Q: What is the starting design, and how does it sit on its target?

A: It is a 91-residue minibinder against a PilZ domain-containing protein from Sphingomonas. All structures and binding effects here are computed, not measured.

Q: The target sequence is: MSVRFQEPRLATELPAAMILDEGAPIEAALVNFSRHGFRLHVEGRYQAGETFRLEVAGWPRLVGRVIWSDKGRIGCLFDEPPSGKVFTAMCASATGFDRAAF

The starting binder is: MITKEELLAELRRGRGRLEKLAAEAPEDEAAGIKILVGAFRVKEMKVLEDKDARGIIREDAGEAYEKVKDNPEIQKIIDDTEAELREVYGQ

In silico complex, binder last:
Amino acid sequence: MSVRFQEPRLATELPAAMILDEGAPIEAALVNFSRHGFRLHVEGRYQAGETFRLEVAGWPRLVGRVIWSDKGRIGCLFDEPPSGKVFTAMCASATGFDRAAF
Amino acid sequence: MITKEELLAELRRGRGRLEKLAAEAPEDEAAGIKILVGAFRVKEMKVLEDKDARGIIREDAGEAYEKVKDNPEIQKIIDDTEAELREVYGQ
Repeated sequence: MSVRFQEPRLATELPAAMILDEGAPIEAALVNFSRHGFRLHVEGRYQAGETFRLEVAGWPRLVGRVIWSDKGRIGCLFDEPPSGKVFTAMCASATGFDRAAF
Repeated sequence: MITKEELLAELRRGRGRLEKLAAEAPEDEAAGIKILVGAFRVKEMKVLEDKDARGIIREDAGEAYEKVKDNPEIQKIIDDTEAELREVYGQ
């Protein structure tokens, strides 16, 4: 197949916290997610490969890894993809599908 | 034969009905219905990915389903959706 399908992303408008190691929670906004990754709007610059805890109200604790960081945005992968039941619950928080997410 | 777009429209219709029921329900029932909304979104993602979207919605929702299992409108939404998915993917 010469055309690769993009993984669907679910749009959100969820306050989030990004917690690095022993640091204080950093306020962020979770703006979309998929089975394997998510995107935050958060101030600051972060190194690719950094891991952090992602906290969203009503979600279990998740661990993310920074893939890229640019101008108040970071693209992340889940360190381990959420289980099916956890992902189903996360999808309950979404507002729609975000096919145009950058 | 039902198209991908028609199947997505049916899933979105079922989810929309569940969302309306959740908005009208008491808090504890609404929480259960919202998990069903999430399960429908998982099915929509599978259809968008061109994957087999079959599966027992009741199983995906787990214990949340127990709070709403006696609601005949919810039962009909789930049954109709599962039957449509079985027709598309199981034949």

Which residues meet?

A: The binder docks through helix 2. Its Ile35, Arg41 and Val42 lie against a target helix carrying Phe87, Ala89 and Cys91. Its Glu44, Met45, Leu48 and Glu49 cover a patch centred on the target's loop residues Pro8, Leu10 and Phe97.

Q: What does E49R do? Binder Glu49 rests on the target's Pro8, near the similarly charged Glu7.

A: It is predicted to diminish binding, and no reliable pose emerges. Arginine could complement Glu7, but the target's positive Arg35 is also nearby and may oppose it.

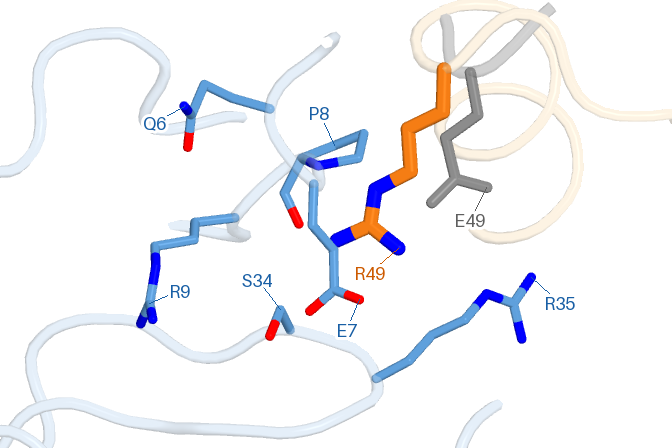
E49R overlaid on the earlier pose near target Glu7, Pro8 and Arg35, with the old side chain gray, the new one orange and target residues blue. In every panel, a dashed line is a polar contact in that particular model; the discussion ignores those that don't recur across predictions.

Q: And M45I/L48F/E49Y? All three original residues touch target Pro8; Met45 and Leu48 also reach Phe97, and Met45 meets Leu10 and Phe87.

A: This variant is predicted to bind more weakly. Its placement is uncertain, and no single swap can be blamed.

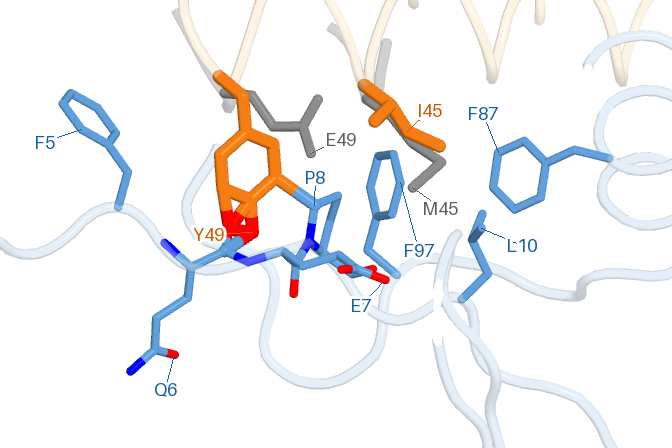
M45I and E49Y with target Glu7, Pro8, Leu10, Phe87 and Phe97.

Q: What about K43M, where the binder's lysine makes no lasting target contact?

A: It is predicted to boost binding greatly and becomes the current lead. Methionine makes no lasting contact either, but binder Val42 now meets target Thr88, while Asp60 in binder helix 3 rests on target Gly84 and hydrogen-bonds to the Lys85 backbone. The effect seems indirect, perhaps through how the binder's helices settle.

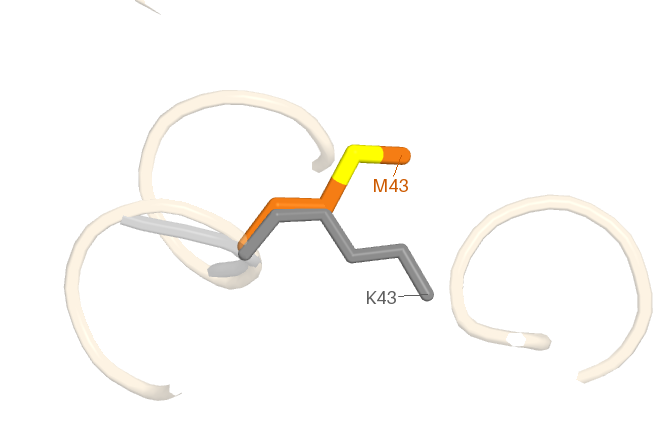
K43M, with no target residue near enough to be drawn.

Q: How does M45F/L48F/E63D compare? Binder Met45 and Leu48 cover the target's Pro8 and Phe97, and Glu63 forms a salt bridge with its Lys85.

A: Together they are predicted to diminish binding. Phe45 keeps methionine's partners, but Phe48 loses Phe97 and the shorter Asp63 loses Lys85. Binder Asp60 gains target Thr88, while Glu44 leaves Phe97 and Glu49 loses a salt bridge to target Arg35. Any of these losses could contribute.

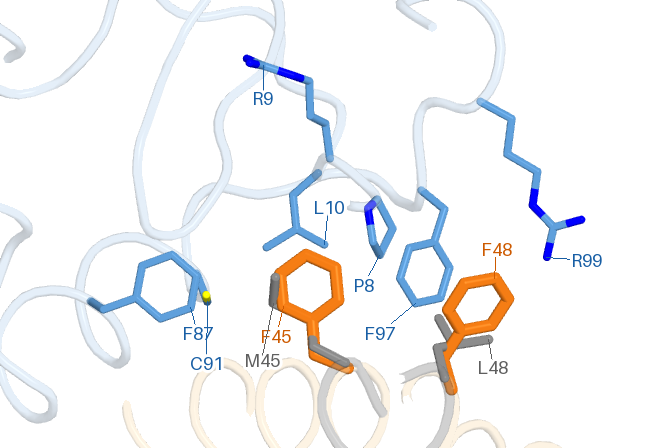
M45F and L48F with target Pro8, Leu10, Phe87 and Phe97.

Q: Binder Lys46 sits near the target's Arg35, positive beside positive. What happens with K46V?

A: The variant is predicted to bind more weakly. It adopts a different pose, with Val46 against target Leu77, so simply removing the charge does not seem to secure the original fit.

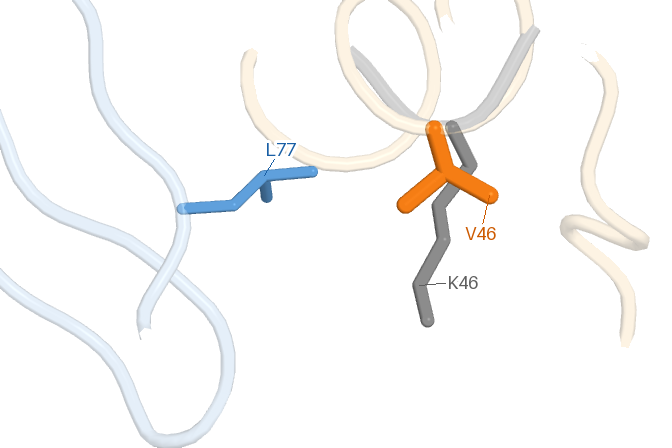
K46V near target Leu77, with the old binder overlaid on the new pose.

Q: And I35V, where the binder's isoleucine leans on target Ala89?

A: That swap is predicted to diminish binding. Val35 only grazes target Thr88, probably because it is too short to reach Ala89.

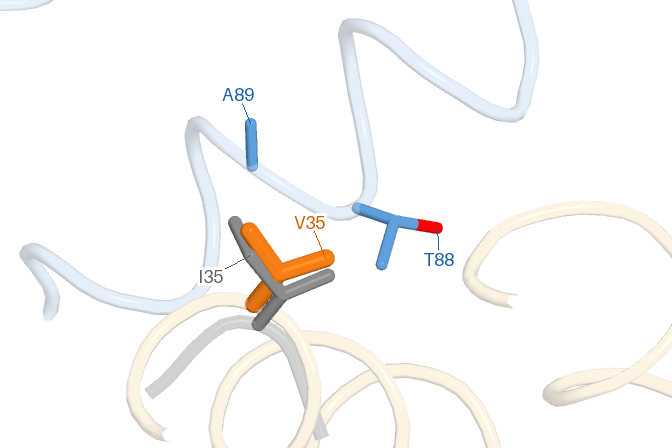
I35V with target Thr88 and Ala89.

Q: Binder Gly38 lightly brushes the target's Thr88, Cys91 and Ala92. What does G38Y do?

A: It is predicted to diminish binding sharply, leaving no dependable pose. The helices probably pass too close here to admit a ring.

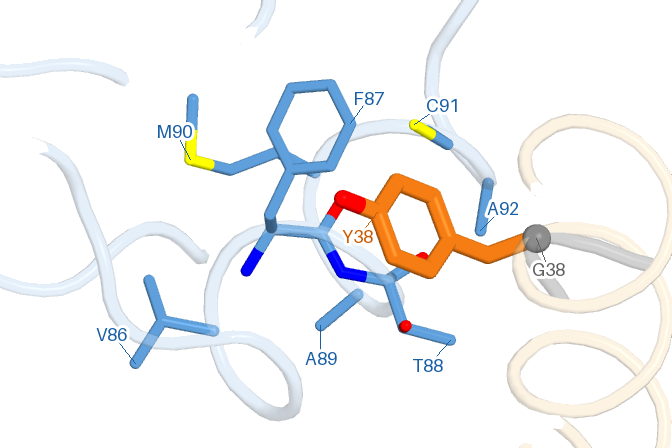
G38Y overlaid on the earlier pose, with target Thr88, Cys91 and Ala92.

Q: What about D60K? The binder's aspartate lies against target Gly84 and Lys85, hydrogen-bonding to the latter's backbone.

A: This one is predicted to bind far more weakly, with no settled placement. Lysine cannot accept that hydrogen bond, and it would bring positive charge toward Lys85.

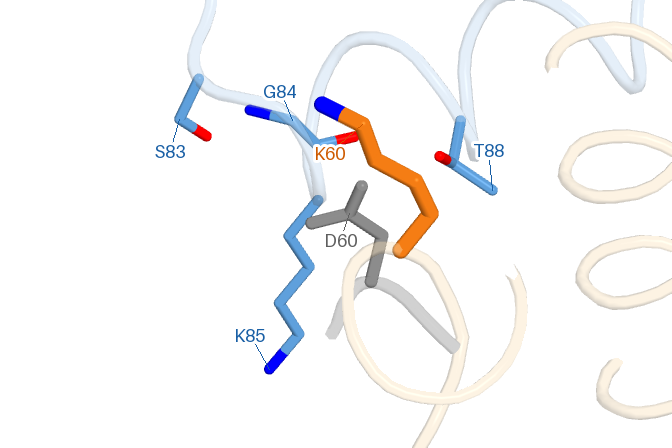
D60K overlaid on the earlier pose, with target Gly84, Lys85 and Thr88.

Q: Binder Arg41 lies along target Cys91 and Ala94 and hydrogen-bonds to both backbones. How does R41W fare?

A: The swap is predicted to diminish binding severely, and the docking becomes uncertain. Arginine suits the exposed carbonyls at a helix's end, and a rigid indole probably cannot reproduce those bonds.

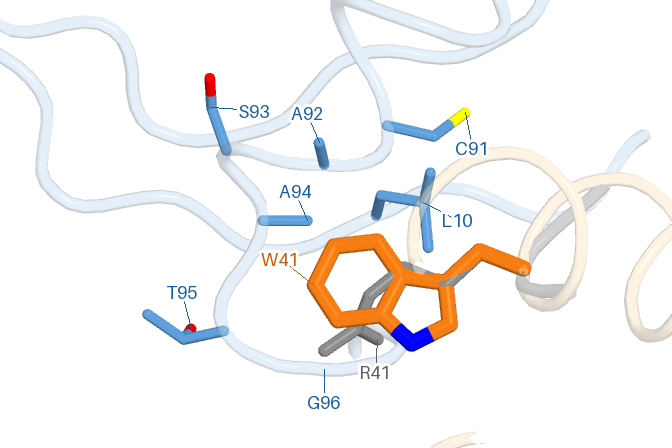
R41W overlaid on the earlier pose, with target Leu10, Cys91 and Ala94.

Q: And D60N, at the binder aspartate that meets target Gly84 and Lys85?

A: It is predicted to bind much more weakly, without a trustworthy pose. Asparagine is nearly the same size, so this result and D60K suggest that the negative charge matters, as suits the start of a target helix.

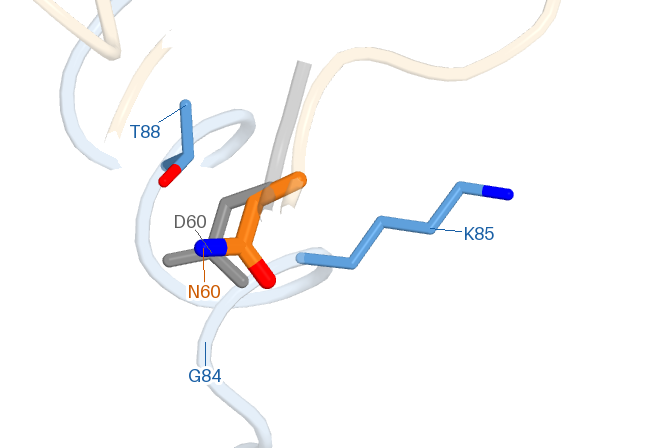
D60N overlaid on the earlier pose, with target Gly84, Lys85 and Thr88.

Q: What does K46Y do to the binder lysine facing target Arg35?

A: It is predicted to diminish binding. Tyr46 makes only glancing contact with Arg35. Like valine, it removes the repulsion but apparently offers little in return.

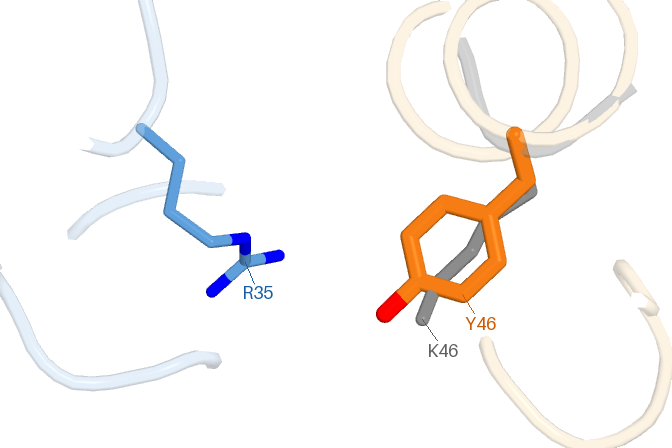
K46Y with target Arg35.

Q: Binder Val42 nestles against the target's Phe87, Thr88 and Cys91. What about V42Q?

A: The variant is predicted to bind far more weakly, and no clear pose forms. A longer, polar side chain probably fits poorly in this snug, mostly nonpolar spot.

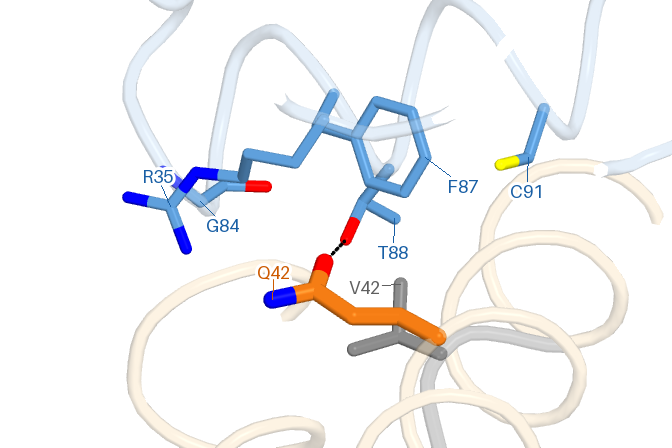
V42Q with target Phe87, Thr88 and Cys91.

Q: And V42G, with those same target partners?

A: It too is predicted to diminish binding greatly, with the placement unresolved. Glycine would leave the spot empty and may loosen the binder's helix.

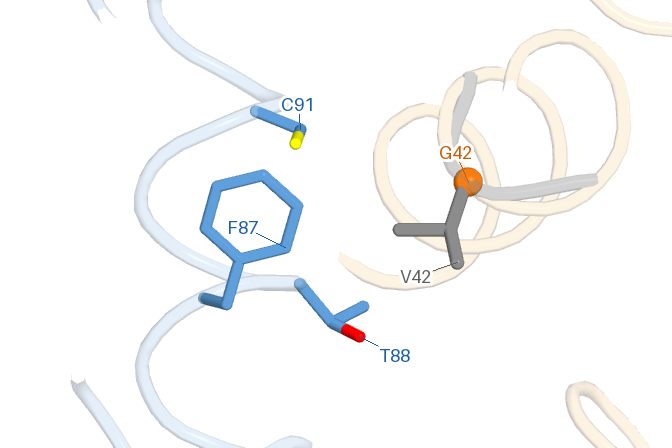
V42G overlaid on the earlier pose, with target Phe87, Thr88 and Cys91.

Q: How does M45Y fare? The binder's methionine sits among target Pro8, Leu10, Phe87 and Phe97.

A: It is predicted to bind more tightly and becomes the current lead. Tyr45 keeps those partners, adds target Ser34 and Arg35, and hydrogen-bonds to the backbones of Pro8 and Arg35. Binder Arg41 gains target Leu10, though Glu63 loses its salt bridge. The ring likely fills the pocket while the hydroxyl, which phenylalanine lacks, ties into its polar rim.

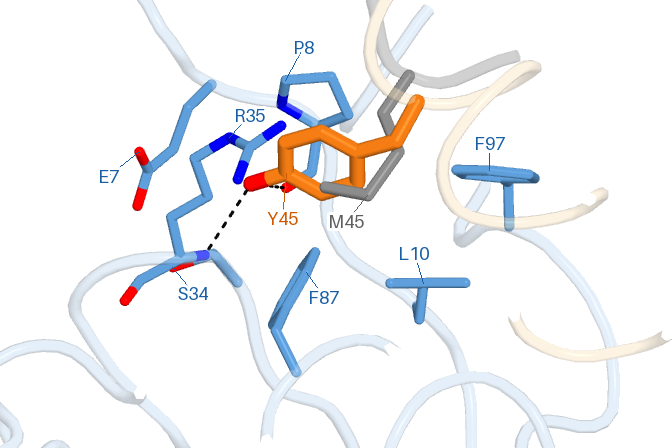
M45Y with target Pro8, Leu10, Ser34, Arg35, Phe87 and Phe97.

Q: What about L48F alone, where the binder's leucine spans target Pro8 and Phe97?

A: It is predicted to diminish binding substantially. Phe48 keeps Phe97 but loses Pro8, the reverse of its earlier behaviour. In neither setting does the ring seem able to fit against both.

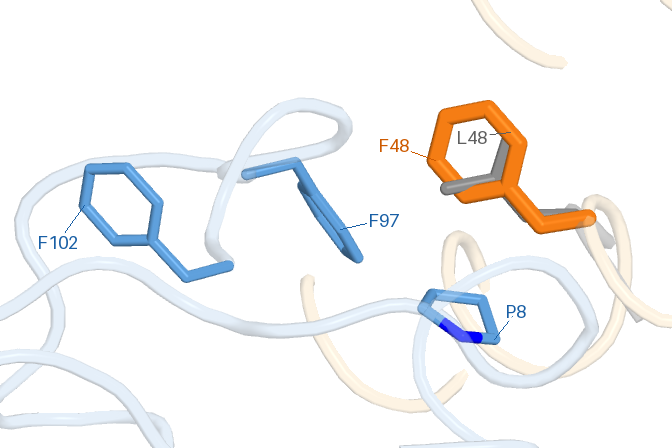
L48F with target Pro8, Phe97 and Phe102.

Q: And V42G on the current lead, where the binder's valine still meets target Phe87, Thr88 and Cys91?

A: Again the variant is predicted to bind far more weakly, with no convincing pose. Binder Tyr45 apparently cannot make up for the missing valine.

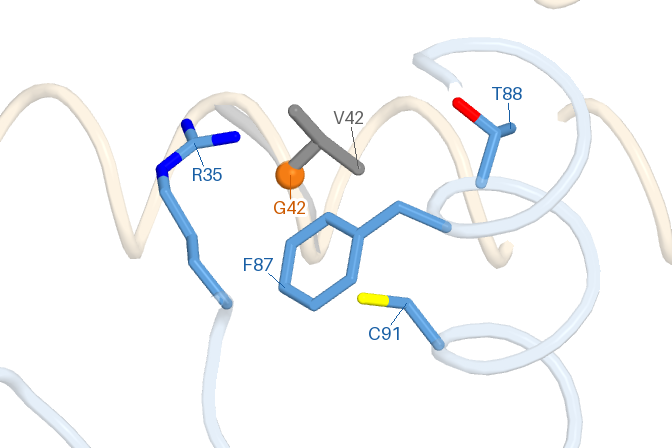
V42G overlaid on the earlier pose, with target Arg35, Phe87, Thr88 and Cys91.

Q: What does E44V/K46D/I56V do? Binder Glu44 rests on target Phe97, Lys46 faces target Arg35, and Ile56 has no lasting target contact.

A: The combination is predicted to boost binding and becomes the current lead. Val44 keeps Phe97, Asp46 forms a salt bridge with Arg35, and Val56 grazes target Thr88. Binder Arg41 gains Phe97 but no longer rests on Ala94, Leu48 reaches target Ala101, and Tyr45 trades its Pro8 hydrogen bond for one to Glu7. Binder Asp60 loses its backbone bond. Turning repulsion into attraction plausibly helps, but none of these swaps appears alone.

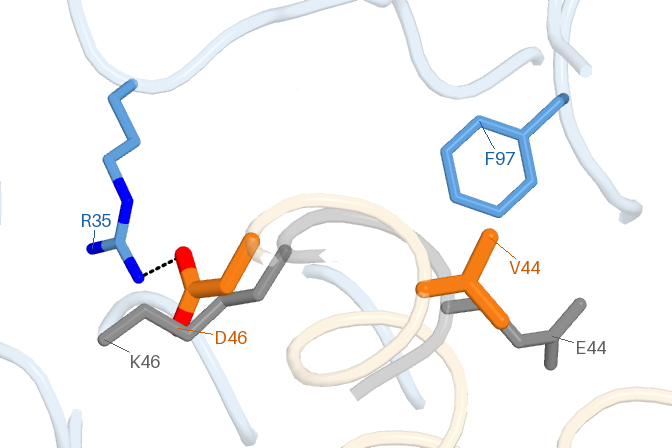
E44V and K46D with target Arg35 and Phe97.

Q: Which design is best overall?

A: That last variant, carrying K43M/E44V/M45Y/K46D/I56V, is predicted to bind far more tightly than the start. In its confidently modelled interface, binder Leu8 and Arg12 also touch target Phe102, and Glu63 again pairs with target Lys85.

Its sequence is: MITKEELLAELRRGRGRLEKLAAEAPEDEAAGIKILVGAFRVMVYDVLEDKDARGVIREDAGEAYEKVKDNPEIQKIIDDTEAELREVYGQ

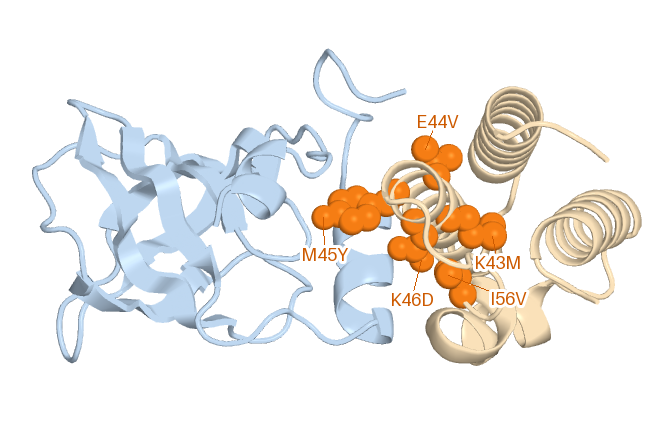
The final complex, with the target pale blue, the binder pale orange and side chains that differ from the start as orange spheres.

Q: What does this target want from a binder?

A: Along the target's helix, the predictions favor binder Ile35 reaching Ala89, a tiny residue at 38, Arg41 bonding to backbone carbonyls, and compact, nonpolar Val42 against Phe87. At the target's loops, they favor binder Tyr45, with both ring and hydroxyl, and leucine at 48. They also favor aspartate at binder position 60 and, less certainly, acids at 46 and 63 facing target Arg35 and Lys85. Binder Met43 appears to help without touching the target.

They argue against bulky rings at binder positions 38, 41 and 48, shortening 35, emptying 42 or making it polar, arginine at 49, and removing the charge at 60.